# Reading a nanobody interface on a schistosome TSR2 homolog

The starting design was a nanobody, a single antibody domain of 113 residues, and it had no reliably defined position on its target. That target was the pre-rRNA-processing protein TSR2 homolog from Schistosomatidae. All structures and outcomes here were predicted computationally, and none was checked by experiment.

Target sequence: MDLFNLYTKKILDSWTALRLGLNQESGGPNTQQKVGLLYEHLPQVILKSKHEDEISDFLEDYLDDELNIICEDNSHEEVARLIYEGLLLFRNKNTHELQDKIDKLTTGCNLNQCLPQDQTTDADDLTCSESDSGSEEDIDME

Starting nanobody: QVQLQESGGGLVQPGGSLRLSCAASGTFRFSMIVGWYRQAPGKERELVASIIRNGITKYAESVEGRFTISRDNVKNTLYLQMNSLKPEDTAMYYCRDRVSNSWGQGTQVTVSS

Folding the sequences together gives this model.
Amino acid sequence: MDLFNLYTKKILDSWTALRLGLNQESGGPNTQQKVGLLYEHLPQVILKSKHEDEISDFLEDYLDDELNIICEDNSHEEVARLIYEGLLLFRNKNTHELQDKIDKLTTGCNLNQCLPQDQTTDADDLTCSESDSGSEEDIDME
Amino acid sequence: QVQLQESGGGLVQPGGSLRLSCAASGTFRFSMIVGWYRQAPGKERELVASIIRNGITKYAESVEGRFTISRDNVKNTLYLQMNSLKPEDTAMYYCRDRVSNSWGQGTQVTVSS
């Protein structure tokens, strides 16, 4: 799997709406397969897209039509924006910067929870390292 | 339950062409991702080509440049144009709706003189 495919996978892994739909089987008995097909086909869709909104529209349509997920929070737009940034890096052969984005995703919070307005705060606001509970990331544990 | 029916298979000479079609019965509409698979005698079933509703395609390396997948969303039909056929393309060809995991019954393609 090349670097761009890895980047795209990391973004999808961090997408709360997609994870909730998978866990709740929102696409019916074949939900797991349908999510797998999204992972398999999305890189090709992205590479053939000329504009960010084509990616956003595909994600919204796939989640709604095939997985019965409606992105009321517009998270599909943020996911598409992040993917498009990685696409531009990939097309410019900027491998080092693309790797840096992958590294930040590996150590950062869920994308839906790290919305843009947090970008102007202190550094390291994306260091929600791990949630060993896996389900109760709230509570603050203490 | 979805019923998919392939047509257009048959016997053809090496270098020849065939056009496969796949139609769905009833009110079924093909999903976002559909494709063609094939199974040759003694081999496992393999993906030949897939196509997304917006026209984006993917091909197996062995058929790229020779086969063309297409879909008609108005007629609700999937196609596979097969050119420059080789004996190695001899197989049972299946259409599949990848999202609903629905399969056709298959159409035989035999490339032989």

Residues are numbered sequentially along each chain, not by an antibody scheme. Every mutation was made in the binder, within its complementarity-determining regions (CDRs). Each mutant was built on and compared with the best design so far, called the reference.

## The three CDR loops

A change was made in CDR1: Ile33→Met. The predicted outcome for binding was a decline. Methionine traded a branched side chain for a longer, more flexible one, but neither version docked convincingly, so no particular contact could be blamed.

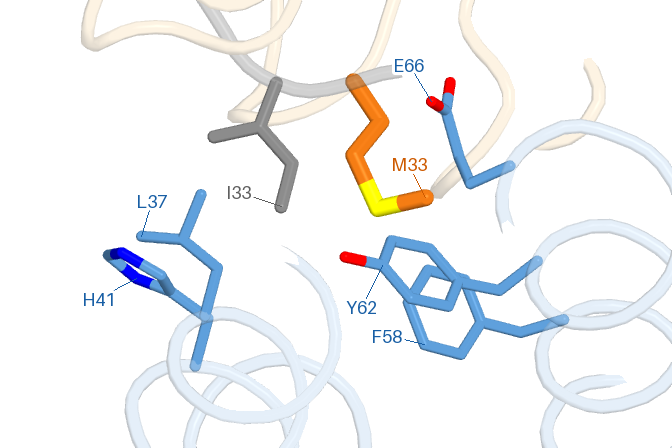
Ile33→Met near target Leu37, His41 and Tyr62, with the old side chain in gray, the new one in orange and target residues in blue. Throughout, dashed lines are the polar contacts of just the one model drawn; some don't hold up in repeat predictions, and the text doesn't count them.

Consider Ile56→Leu in CDR2, which tended to worsen predicted binding. These residues are isomers, differing in where the side chain branches. The binder's placement remained uncertain, leaving the decline without a structural explanation.

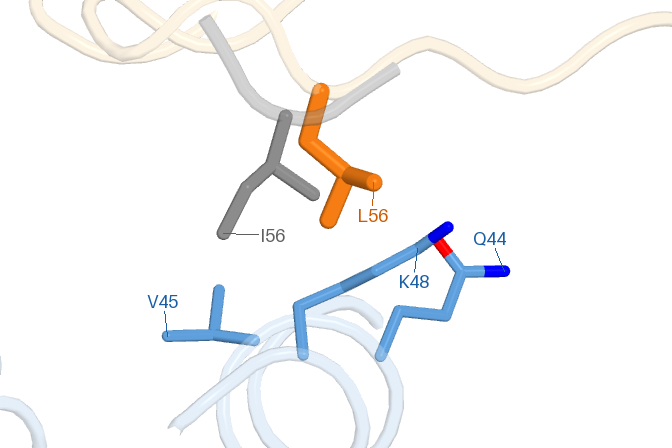
Ile56→Leu with target Gln44, Val45 and Lys48.

With Val99→Trp in CDR3, the binder was predicted to bind less readily. A large indole ring offers more surface for burial, but it also needs room, and here it produced no dependable docking arrangement.

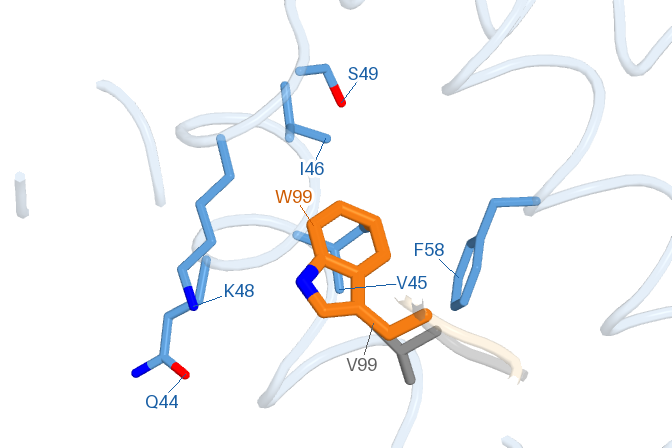
Val99→Trp near target Gln44, Val45, Lys48 and Phe58, with the old binder superimposed on the new pose.

As for Ile33→Pro, the modelled binding was looser. Proline restricts the backbone and removes an amide hydrogen, which may have disturbed the loop, although there were again no trustworthy contacts to compare.

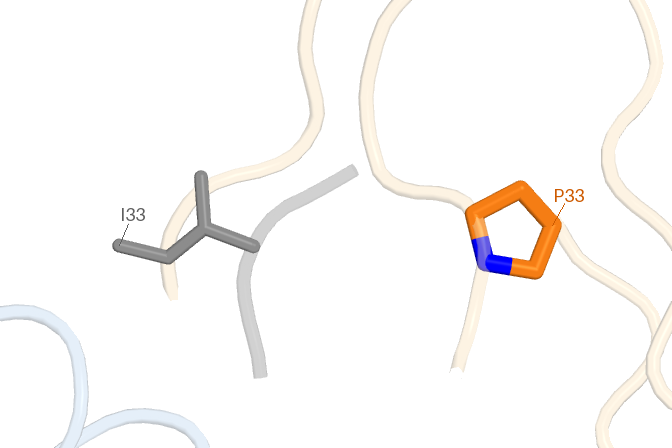
Ile33→Pro, with the old binder superimposed on the new pose and no target residue near enough to draw.

Two changes were made together: Ile56→Val + Arg96→Leu. The predicted outcome was an improvement, and this mutant became the reference. The binder now took up a defined position, with Val56 resting against the target's Gln44, Val45 and Lys48. Leu96, in CDR3, made no persistent contact. A compact hydrophobic group plausibly suited target Val45 and the carbon portions of its polar neighbors, but the paired mutations could not be credited separately.

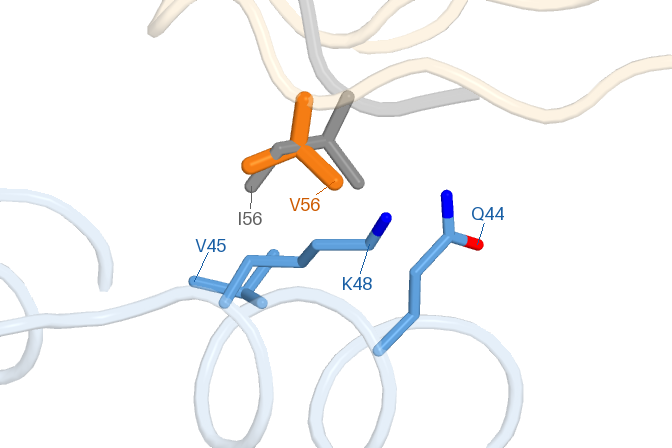
Ile56→Val with target Gln44, Val45 and Lys48.

## The Val45 patch and the surface around Tyr62 and Glu66

Consider Val56→Tyr, which tended to weaken predicted binding. Valine's contacts with target Gln44, Val45 and Lys48 gave way to an uncertain placement of the whole binder. Together with the earlier leucine mutant, this suggested that the patch favored a small side chain.

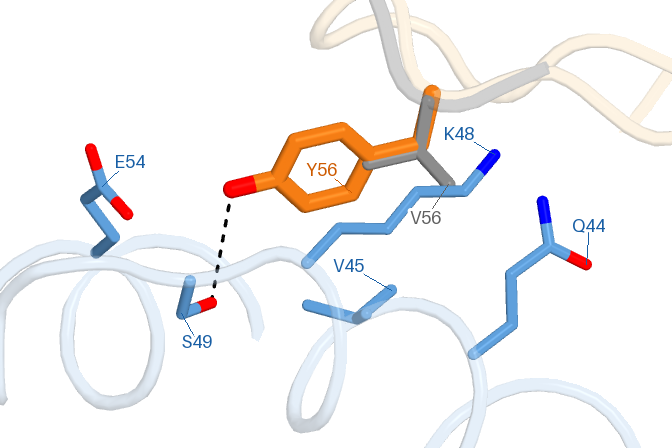
Val56→Tyr with target Gln44, Val45, Lys48, Ser49 and Glu54.

Carrying Ser31→Asp in CDR1, the binder was predicted to bind far less readily. Serine had only grazed the target's Glu66, yet with aspartate the docking was no longer well defined. Repulsion between neighboring carboxylates was one possible cause.

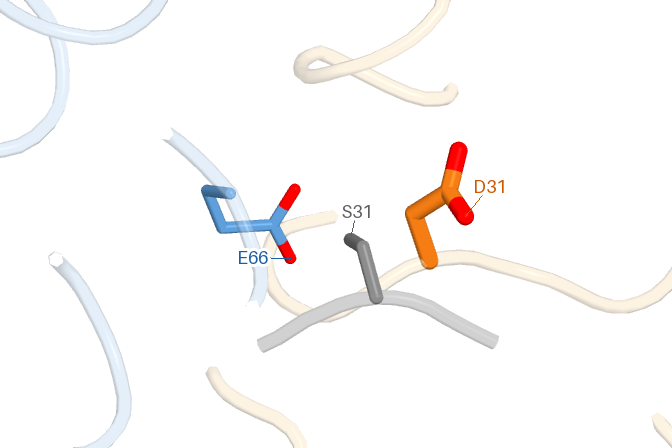
Ser31→Asp beside target Glu66.

For Val99→Phe, the modelled binding was much looser. Valine had lain against target Lys34 and Glu66, whereas phenylalanine left the binder without a settled position. Like the tryptophan mutant, this hinted that an aromatic ring was too bulky here.

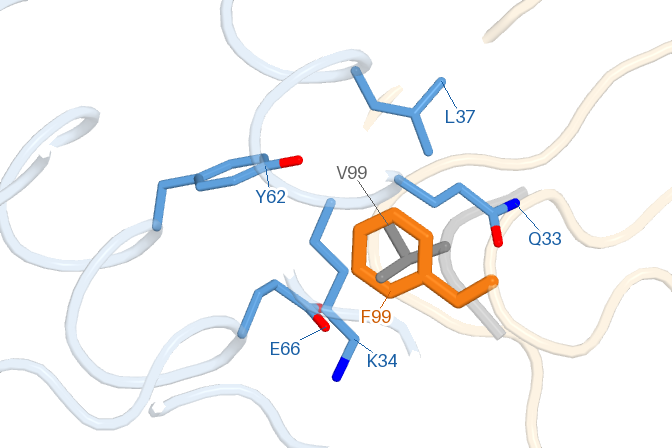
Val99→Phe among target Gln33, Lys34, Leu37, Tyr62 and Glu66.

A change was made at the same position: Val99→Ile. The predicted outcome was essentially no change, and the reference kept valine. Isoleucine preserved the contacts with target Lys34 and Glu66 and also reached Tyr62. An extra carbon was apparently tolerated, but the added contact brought no clear benefit.

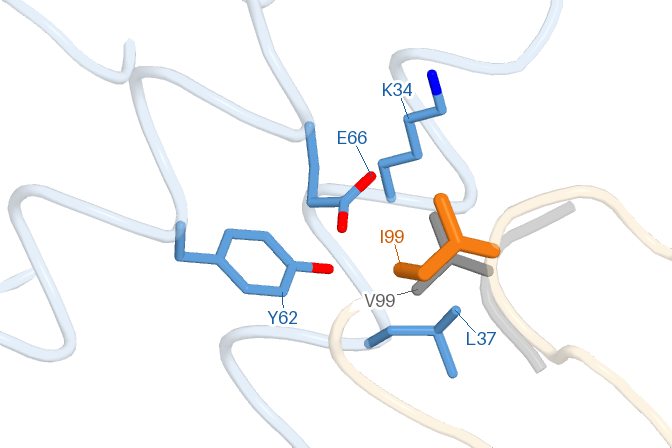
Val99→Ile with target Lys34, Leu37, Tyr62 and Glu66.

Consider Ile33→Leu, which tended to worsen modelled binding. Isoleucine had nestled against the target's His41 and Tyr62, and its isomer failed to dock reliably. Since size and hydrophobicity hardly changed, the position of the branch probably mattered, either for fit against these rings or for the loop's shape.

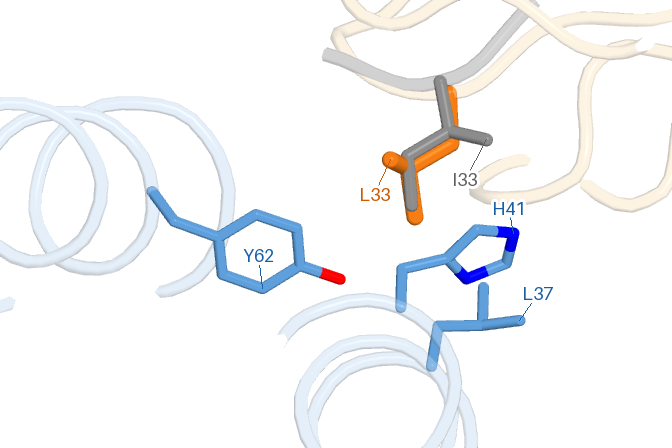
Ile33→Leu with target Leu37, His41 and Tyr62.

## The face around Leu37 and Lys34

With Arg98→Met in CDR3, the binder was predicted to bind more readily, and the mutation was carried forward. Arginine had touched target Leu37 and formed a salt bridge with Glu40. Methionine gave up that bridge, kept Leu37, reached His41 and made a backbone hydrogen bond with Gln33. Elsewhere, binder Met32 gained contact with target Asp65, and binder Lys58 hydrogen-bonded to the backbone of target Glu40.

Exposed salt bridges often contribute little because water competes for both charges. A flexible, uncharged side chain may have let the binder settle better against this helical face.

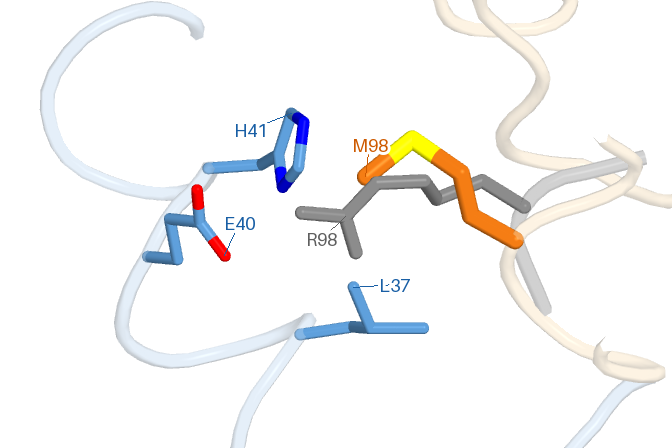
Arg98→Met with target Leu37, Glu40 and His41.

As for Ser31→Tyr, the modelled binding was far looser. Serine's light touch on target Glu66 was lost along with any dependable placement. Tyrosine is neutral, so charge repulsion could not explain both substitutions at this position. Limited room, or a need for serine in shaping the loop, fitted both results.

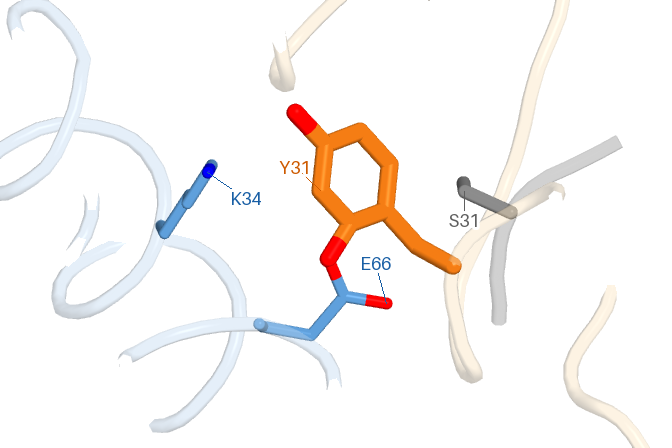
Ser31→Tyr near target Lys34 and Glu66.

A change was made in CDR3: Val99→Thr. The predicted outcome was an improvement, giving a new reference. In the preceding reference, valine had contacted target Lys34, Leu37 and Glu66; threonine contacted Leu37, Tyr62 and Glu66. Meanwhile, binder Met32 lost touch with target Phe58, and binder Met98 with target His41.

Threonine resembles valine in shape but replaces a methyl group with a hydroxyl. That may have suited a partly polar site, although no hydrogen bond from it was identified.

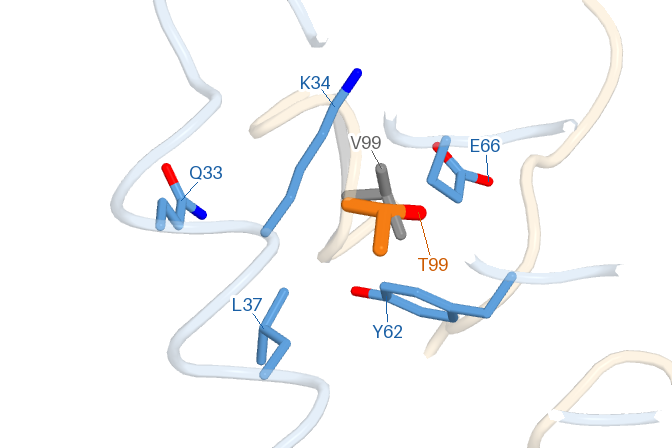
Val99→Thr among target Gln33, Lys34, Leu37, Tyr62 and Glu66.

## The rim and center of the interface

Consider Asn54→Gln in CDR2, which tended to reduce predicted binding. Asparagine had brushed the target's Phe58, and the longer glutamine brushed both Phe58 and Asp61. Such marginal contacts did not explain the decline.

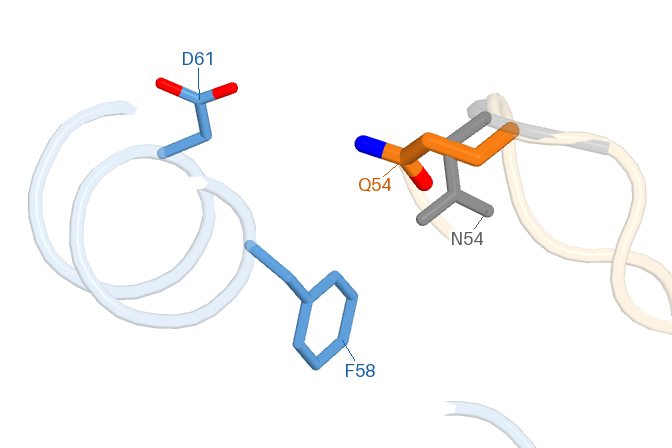
Asn54→Gln near target Phe58 and Asp61.

Carrying Ile33→Ser, the binder was predicted to bind much less readily. Isoleucine's packing against target His41 and Tyr62 disappeared, and the docking became uncertain. A small polar residue presumably could not supply the shaped hydrophobic surface that these rings had rested against.

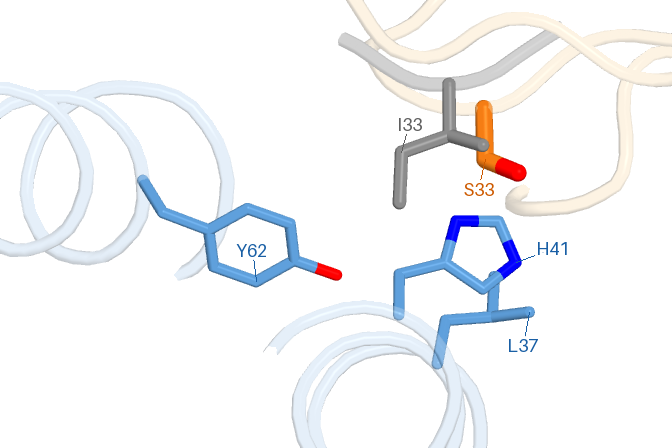
Ile33→Ser with target Leu37, His41 and Tyr62.

For Thr99→Ile, the modelled binding was looser. Isoleucine kept target Tyr62 and Glu66 but exchanged Leu37 for Lys34. Binder Lys58 also lost contact with target Gln44, as did binder Asn101 with target Gln33. The result agreed with the earlier ordering, in which isoleucine matched valine and threonine surpassed it. Because both isoleucine and threonine reached Tyr62, that contact alone could not account for threonine's advantage.

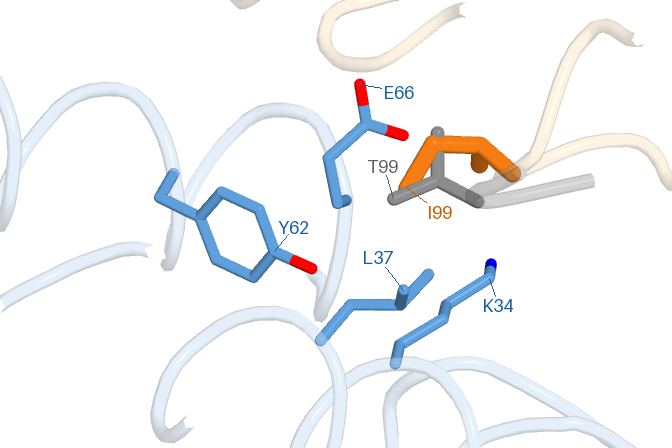
Thr99→Ile with target Lys34, Leu37, Tyr62 and Glu66.

A change was made in CDR3: Leu96→Arg, restoring the original residue. The predicted outcome was an improvement, and this mutant became the reference. Leucine had made no lasting contact, and arginine only skimmed target Gln33, too little to explain the gain. The reversal suggested that Val56 had been the useful half of the earlier pair, though the intervening mutations prevented a clean comparison.

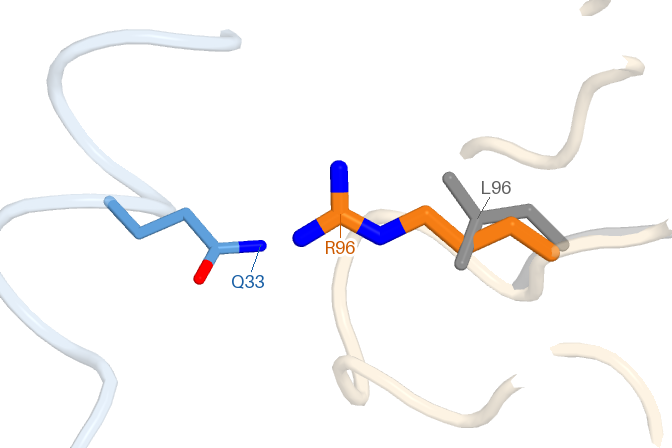
Leu96→Arg near target Gln33.

Consider Ile33→Tyr, which greatly worsened predicted binding. Isoleucine had sat among target Leu37, His41 and Tyr62, while tyrosine left the binder with no reliable placement. The ring probably overfilled a site where smaller, more flexible and differently branched residues had also fared worse.

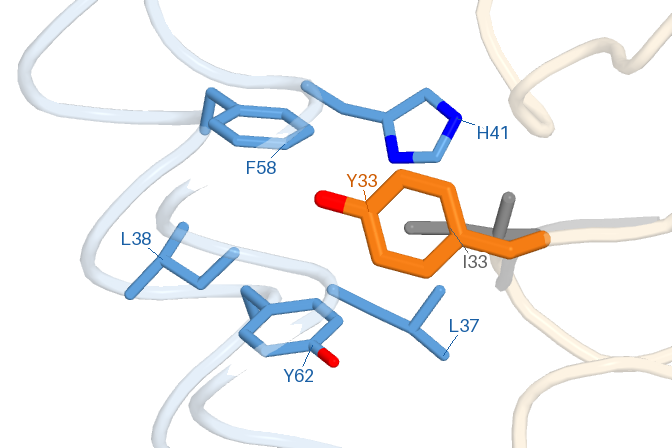
Ile33→Tyr among target Leu37, Leu38, His41, Phe58 and Tyr62.

## What the target wants from a binder

The best design overall differed from the start by Ile56→Val + Arg98→Met + Val99→Thr. Its predicted binding was far better, and its modelled interface was well defined.

Final nanobody: QVQLQESGGGLVQPGGSLRLSCAASGTFRFSMIVGWYRQAPGKERELVASIIRNGVTKYAESVEGRFTISRDNVKNTLYLQMNSLKPEDTAMYYCRDMTSNSWGQGTQVTVSS

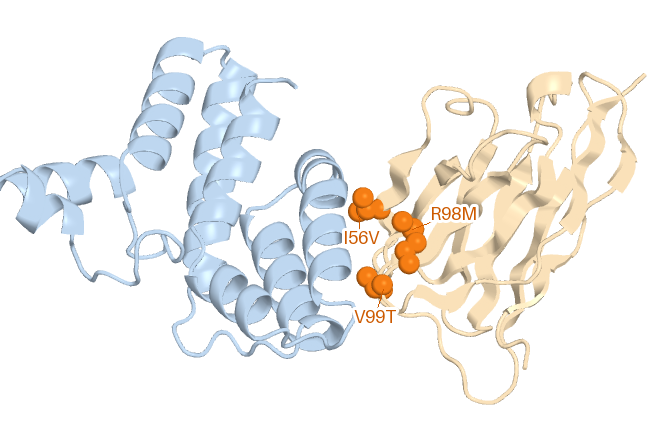
The final complex, with the target in pale blue, the binder in pale orange and side chains that differ from the start as orange spheres.

The predictions favored close-fitting side chains of modest size against a mostly helical surface. At the center, binder Ile33 met target Leu37, His41 and Tyr62, and no tested replacement matched it. Compact, hydrophobic Val56 suited the target's Gln44, Val45 and Lys48. In CDR3, uncharged Met98 was preferred over arginine beside target Leu37, and small, polar Thr99 did best against target Leu37, Tyr62 and Glu66.

Other binder residues supported the modelled interface, although their requirements were never tested. Met32 lay against target Asp61, Tyr62 and Glu66, with a backbone hydrogen bond to Glu66, and Arg53 formed a salt bridge with target Asp65. Ser50 hydrogen-bonded to target His41, which binder Ile52 and Lys58 also touched. Ser100 made a backbone hydrogen bond with target Asn30, and Asn101 rested on target Gln33.

The predictions also favored keeping the binder's Ser31, Asn54 and Arg96 despite their slight contacts. They disfavored aromatic rings at binder positions 31, 33, 56 and 99, aspartate at 31, and even the conservative switch to leucine at 33 or 56. On this target, shape and fit appeared to matter more than added bulk or additional contacts.